# Fitting an antibody to the charged loops of an ABM domain

How does a protein grip a surface that water already solvates well? This site on an ABM domain-containing protein from Bacillaceae mixes glutamates and basic residues with exposed backbone and a few nonpolar side chains. Any polar group that a binder covers gives up water and needs a partner in return.

The target sequence: MFVVNASFETEKKFEERLKQKAKKNKTEIEEAKGNLSFECWKKDSADKVEYIFVSKWEEKQFFQAWISREEHVNEHKEANKKKTKAFSEAMEIKKTLRFYEAVEEDILS

The starting binder, an antibody Fv: VH: QVQLVQSGAEVKKPGASVKVSCKAFGYTFTSNFMHWVRQAPGQGLEWVGWIYPKLGNTRYAQKFQGRVTMTRDTSISTAYMELSRLRSDDTAVYYCARKRRPPHHYLDSWGQGTMVTVSS VL: DIQMTQSPSSVSASVGDRVTIACQASQYINNDLNWYQQRPGKAPQLLIYAASNLASGVPSRFSGSGSGTDFTLTINSLQPEDFATYYCQQSYRSRWTFGGGTKLEIK

In silico complex, binder last:
């Protein structure tokens, strides 16, 4: 089992954009071949908010296939954002990806 | 030899619930998926969902979301499917079927089926 | 959900005939398509996986082809045991769907 922790941190005024990203990712990830689960965790701090997407996969290759499709979609969205950038607020998201393998249950007993 | 043995036929009234069991033999129950597929009399196959017994996590067809619950007991290698708020159009044979781990994305072993009849 | 459309819904044929069954996906599914055979009164059995691979023990008179959205099951030289209902099924998404089935009957 392969586990992905994707952290997205931004200013609190942009939290609604992270909520929409979480809703979209939940739908897309749960439909992806090889996905076992999706969870979204939130952390508040003084002036920032962090959303952590935790997804579990049968194998690494299923996550890699899904992320390749997401990167393609994001490329199209970035192109469209360039067309409308006069209406966009500057938003800075700190993105961090971490990868894990599940430790087998018999090891933990 | 892989074998899936299901519980016996059930007759239920509308509004009741039914719980069908599927006992697995001849393979590592926790390392493989269990799918549920139903077939109304004279109709085609309809996918209900899957459970991954190692974690107990599930995925359901949208049509059944909120009415179906899939569970398992790993100590007896048995999967369960419970369908609530039964209607007459839930009358069907319910199959359990195994999916192996990747690269195997198909149902390679099927139970004998469980007839569930919903009638007033 | 990805809808799977089979055609024809039924076909009449004789022993020795060649039969072709079509399956169409409502969106791209690569080669993530399986075929199942169901004989009357029995559970389905895997016939073909990943569009074109024969399952263990399946006779070579069965073949599958296609990718993307259009898929075909072909049975060469029908045998008496081949009179059954055939279902396609996509495994491209985590949520699976079956085609409506094609009933193959003796003429």

Numbering runs sequentially along each chain and follows no antibody scheme. All structures and outcomes here are computed, and none comes from experiment. Each round makes an edit to the template, the best design so far.

## CDR-L3 and CDR-H2

Light R93 sits close to target R69, a like charge. What does light R93I do to predicted affinity?

It lowers it, and the template stays. The variant has no reliably modelled binding position, so contacts cannot explain why removing an apparent repulsion costs affinity in the prediction.

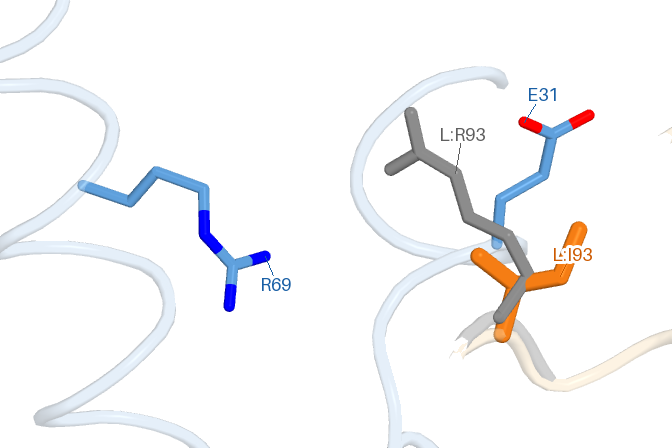
Light R93I near target E31 and R69, with the old side chain gray, the new one orange and target residues blue. Throughout, dashed lines are the polar contacts of just the one model drawn; the discussion ignores those that don't recur across predictions.

Light Y92 only grazes target K33 and R69. Is it true that light Y92A would leave predicted binding unaffected?

No, binding is predicted to rise, and light Y92A enters the template. Alanine still brushes target K33 but no longer reaches R69. The ring may take up room at the interface while giving little back.

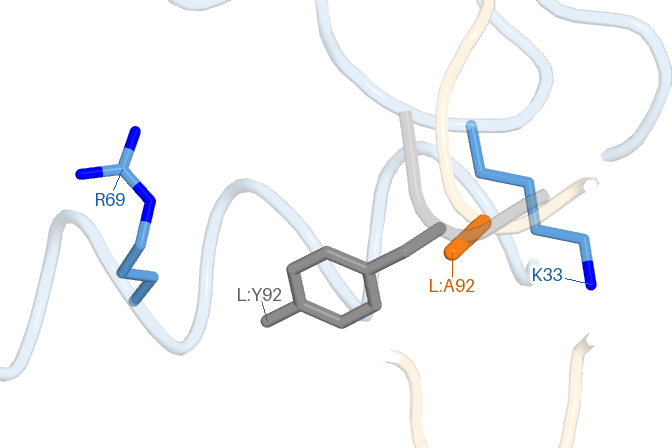
Light Y92A with target K33 and R69.

Heavy R59 hydrogen-bonds to target N35 and to the backbone of target E30 and L36, and it rests against E30. Would the heavy R59K variant be expected to bind more weakly than the template, or more strongly?

More weakly, most likely. Lysine keeps the bonds to target E30 and N35 but loses the L36 bond and the packing. Charge alone seems insufficient: arginine's broad guanidinium can bridge acceptors that an amine cannot span.

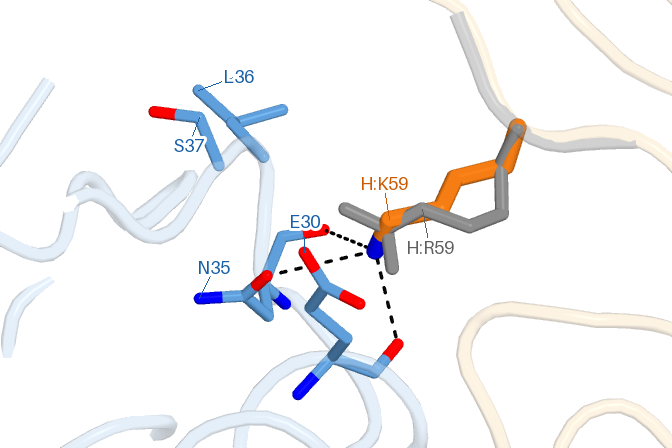
Heavy R59K with target E30, N35, L36 and S37.

Heavy N57 hydrogen-bonds to the backbone of target L36. Does heavy N57W disrupt the modelled association?

Yes, association is predicted to suffer. Tryptophan lies against target M1, L36, S37 and K56, but the hydrogen bond is gone. Broader contact apparently does not repay the loss of a polar partner for that backbone.

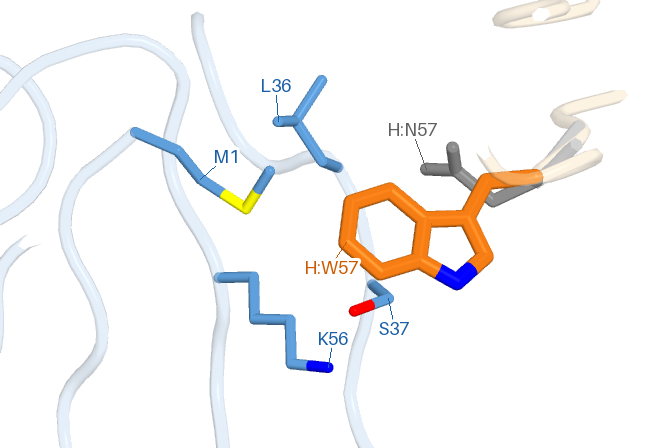
Heavy N57W with target M1, L36, S37 and K56.

## Charged and polar contacts across the site

Heavy H105 rests against target K33 and F62. What does heavy H105R do to computed affinity?

Nothing meaningful; it holds steady, and the template keeps histidine. Arginine forms a salt bridge with target E58, but it also lies against the positively charged target K33. Attraction and repulsion plausibly cancel.

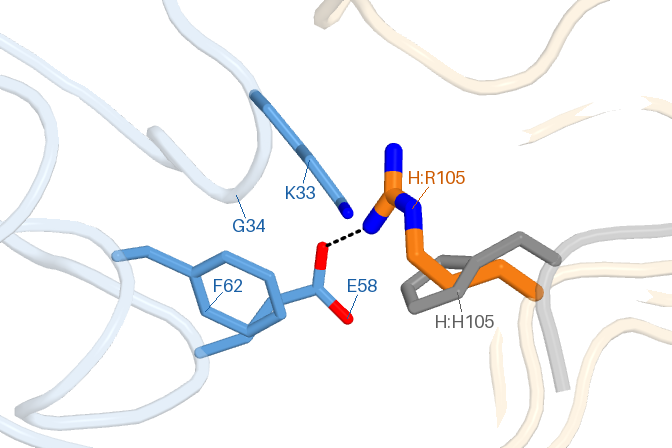
Heavy H105R with target K33, G34, E58 and F62.

Heavy R59Y puts an aromatic ring where arginine bonds to target E30, N35 and L36. Would it leave predicted binding unaffected?

No, predicted binding drops sharply, and no dependable complex emerges. Tyrosine can donate a hydrogen bond, but its neutral hydroxyl probably cannot stand in for the arginine network.

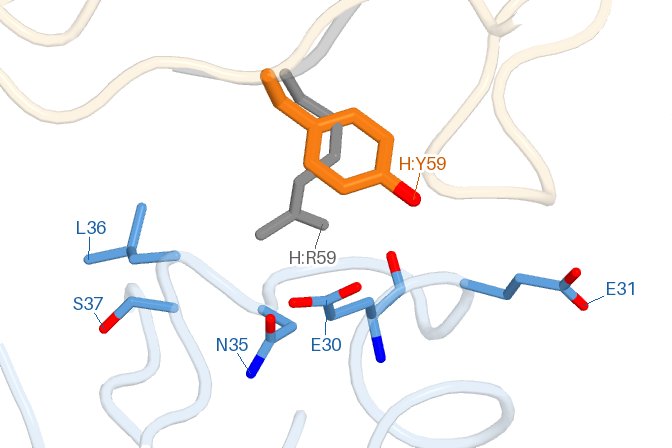
Heavy R59Y laid onto the template's pose, with target E30, E31, N35, L36 and S37.

Heavy L55 makes nonpolar contact with target M1. Is the heavy L55E variant predicted to bind more weakly or more strongly?

Probably neither; the two are roughly equal, and leucine stays. Glutamate keeps the contact with target M1 and adds a salt bridge to target K56. The ion pair may earn only about what it costs in displaced water.

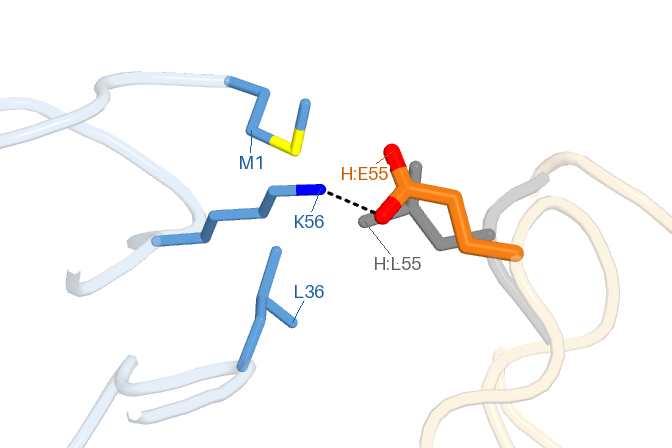
Heavy L55E with target M1, L36 and K56.

In the current template, light R93 only skims target E31 and K33. Does light R93W disrupt the computed association?

Yes, association is predicted to weaken, even though tryptophan settles against target E31. One possibility is that arginine's charge suits the nearby glutamates at a distance, an attraction that a neutral ring cannot replace.

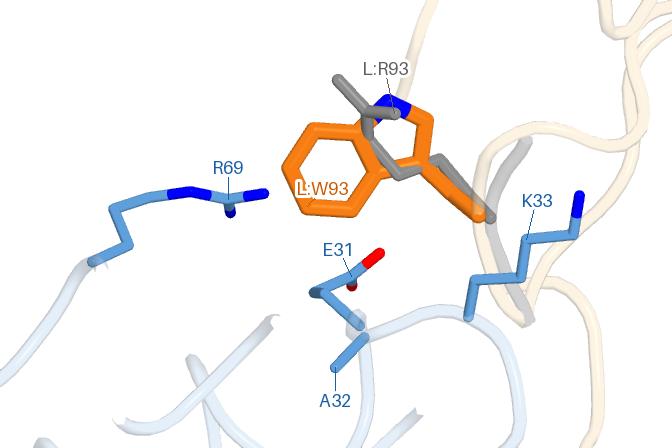
Light R93W with target E31, A32, K33 and R69.

Heavy R59H offers an imidazole in place of the guanidinium that links target E30, N35 and L36. What does it do to predicted affinity?

It lowers it greatly, and the variant cannot be placed on the target with confidence. Histidine is shorter and mostly uncharged, so it likely lacks both the reach and the charge used here.

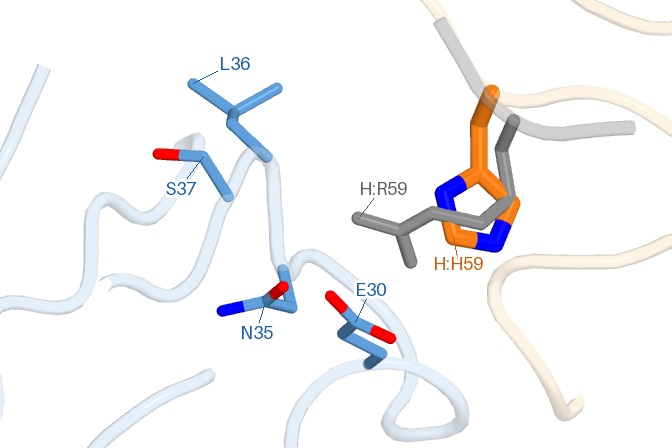
Heavy R59H with target E30, N35, L36 and S37.

Light S94 pairs its backbone with that of target E31 through a hydrogen bond. Is it true that light S94K would leave modelled binding unaffected?

No, modelled binding falls steeply, and the arrangement of the complex becomes uncertain. Although lysine complements glutamate in charge, a bond between backbones holds the chains close and may leave no room for a long side chain.

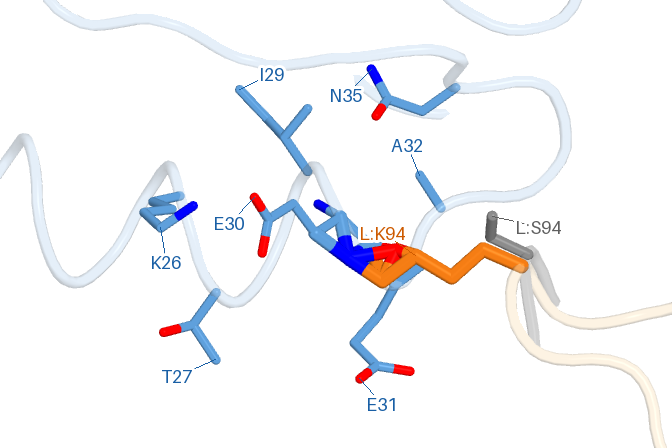
Light S94K with target residues including E30, E31, A32 and N35.

Heavy R59T sets a small polar residue where arginine reaches target E30, N35 and L36. Should this variant bind more weakly or more strongly in the prediction?

Far more weakly, most likely, and it yields no trustworthy pose. Threonine is presumably too short to reach those partners. Of the replacements tried here, lysine costs least, which suggests that length and positive charge both count.

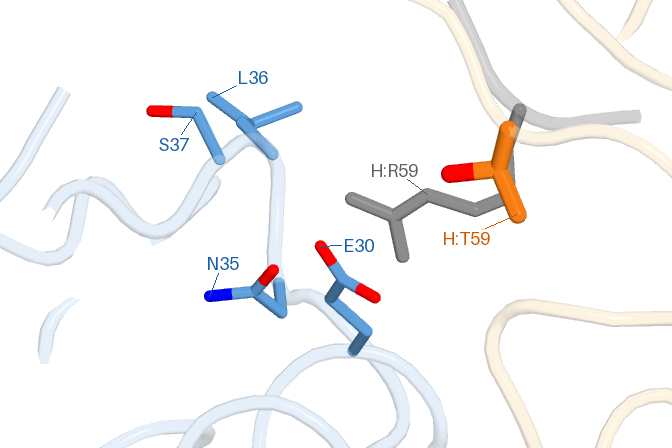
Heavy R59T with target E30, N35, L36 and S37.

## Around target L36, M1 and E31

Heavy F33, in CDR-H1, lies against target L36 and E58. Does heavy F33I disrupt the predicted association?

No, predicted association is essentially unaffected, and phenylalanine stays. Isoleucine keeps the contact with target E58 and gives up L36. Heavy W50 and Y52 also cover that leucine, which may make the ring dispensable.

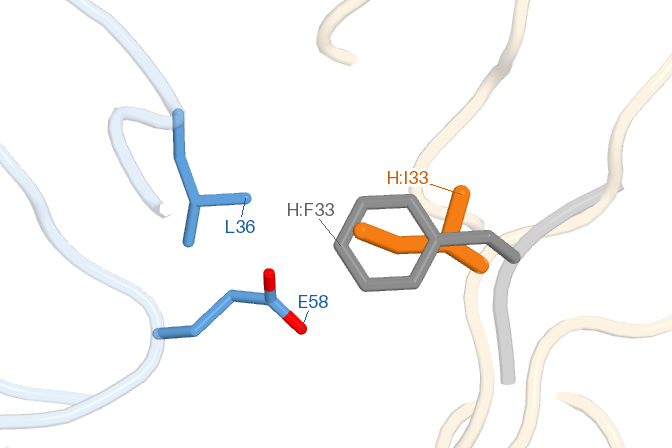
Heavy F33I with target L36 and E58.

Heavy L55M lengthens the side chain that touches target M1. What does it do to expected affinity?

Nothing meaningful, so the template is unchanged. Methionine touches target K56 as well as M1. With leucine, glutamate and methionine faring alike, this position seems to contribute little.

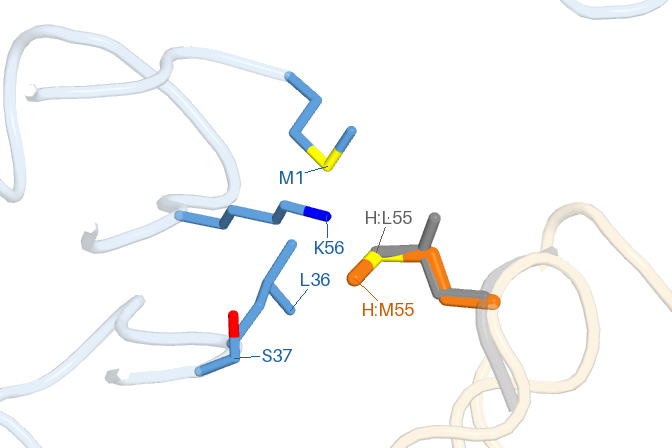
Heavy L55M with target M1, L36, S37 and K56.

Light S94I puts a branched, nonpolar side chain on the residue whose backbone bonds to target E31. Would computed binding be unaffected?

No, it drops a long way, with no convincing placement on the target. Isoleucine and lysine differ in chemistry, but both are larger than serine. Crowding is a reasonable shared explanation, though loss of the hydroxyl could also matter.

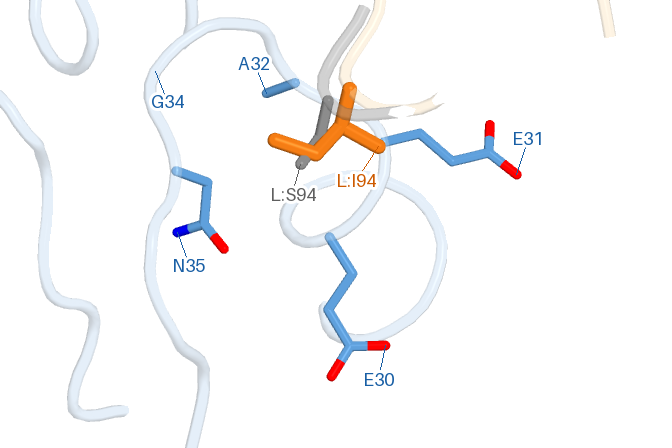
Light S94I with target E30, E31, A32, G34 and N35.

Light R93I now comes on the template carrying light Y92A, where the arginine lightly touches target E31 and K33. Is this variant predicted to bind more weakly or more strongly?

More weakly, most likely. Isoleucine makes the same glancing contacts, so these do not explain the loss. Every replacement tried here removes a positive charge, which fits a longer-range electrostatic role without proving one.

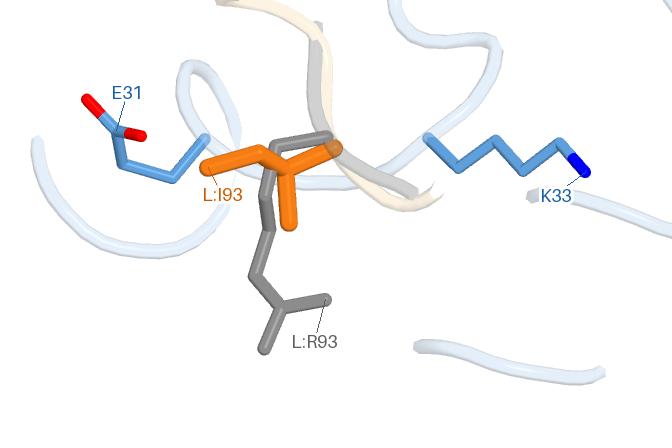
Light R93I with target E31 and K33.

## CDR-H3 and target E58

Heavy K99 forms a salt bridge with target E58. Does heavy K99R disrupt the modelled association?

No, association is predicted to strengthen, and heavy K99R joins the template. The salt bridge persists, heavy H105 gains a hydrogen bond to target E58, and heavy L55 loses its contact with target M1. The guanidinium may hold the carboxylate in a position that also suits the histidine.

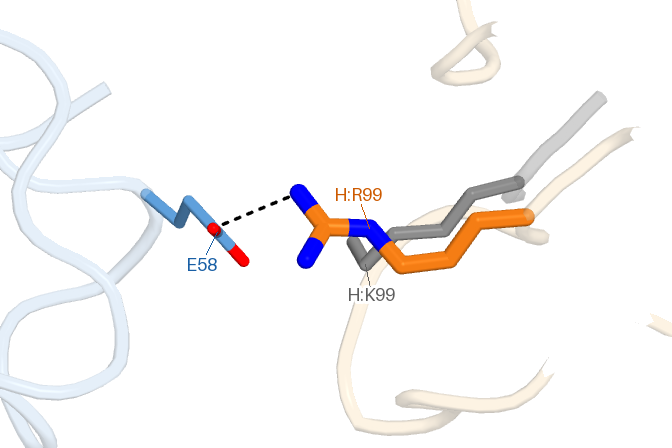
Heavy K99R with target E58.

Heavy P102 sits against target E58, E59 and F62. What does heavy P102G do to predicted affinity?

It raises it, and the edit is carried forward. Glycine gives up the proline's packing, but its backbone hydrogen-bonds to target E58, and heavy R101 now rests against that glutamate too. Unlike proline, glycine has a backbone NH to donate, and its flexibility probably helps the loop close around the acid.

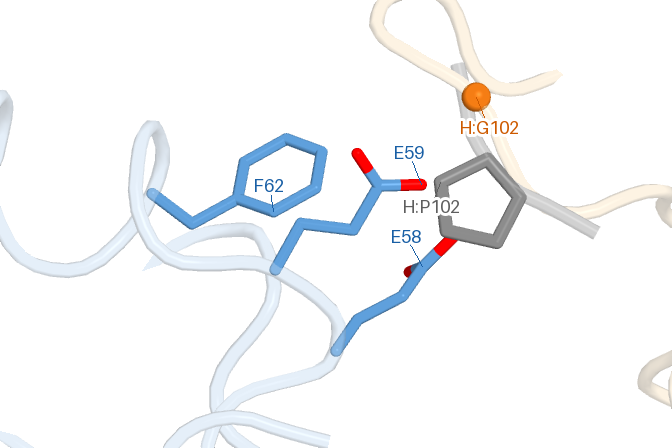
Heavy P102G with target E58, E59 and F62.

## The whole interface

The best design combines light Y92A + heavy K99R + heavy P102G, and it is predicted to bind far better than the start, with a confidently modelled interface.

Its sequence: VH: QVQLVQSGAEVKKPGASVKVSCKAFGYTFTSNFMHWVRQAPGQGLEWVGWIYPKLGNTRYAQKFQGRVTMTRDTSISTAYMELSRLRSDDTAVYYCARRRRGPHHYLDSWGQGTMVTVSS VL: DIQMTQSPSSVSASVGDRVTIACQASQYINNDLNWYQQRPGKAPQLLIYAASNLASGVPSRFSGSGSGTDFTLTINSLQPEDFATYYCQQSARSRWTFGGGTKLEIK

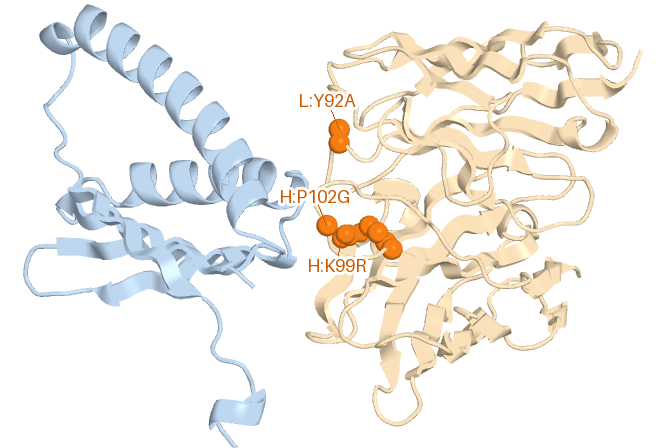
The whole final complex, with the target pale blue, the binder pale orange and the side chains that differ from the start as orange spheres.

The predictions favor a binder that gives partners to the target's exposed backbone. Heavy position 59 calls for arginine, which links target E30, N35 and L36, and heavy 57 does better with a hydrogen-bonding asparagine than with a large ring. Light 94 favors a small serine, its backbone paired with that of target E31.

They also favor surrounding target E58 with donors: arginine at heavy 99, glycine at heavy 102 and the histidine at heavy 105. In the best design's model, heavy R101 adds a salt bridge to target E59, and heavy F33, W50 and Y52 cover target L36. Light D32 pairs with target K33, and heavy K54 with target E104. Of these supporting residues, only heavy F33 is tested, and it tolerates isoleucine.

In CDR-L3, the predictions prefer alanine to tyrosine at light 92, and arginine to a nonpolar residue at light 93, despite nearby target R69. Heavy 55 accepts varied side chains without gain. The predictions warn against replacing heavy R59, adding bulk at light 94, and trading a hydrogen bond to the target's backbone for more nonpolar contact.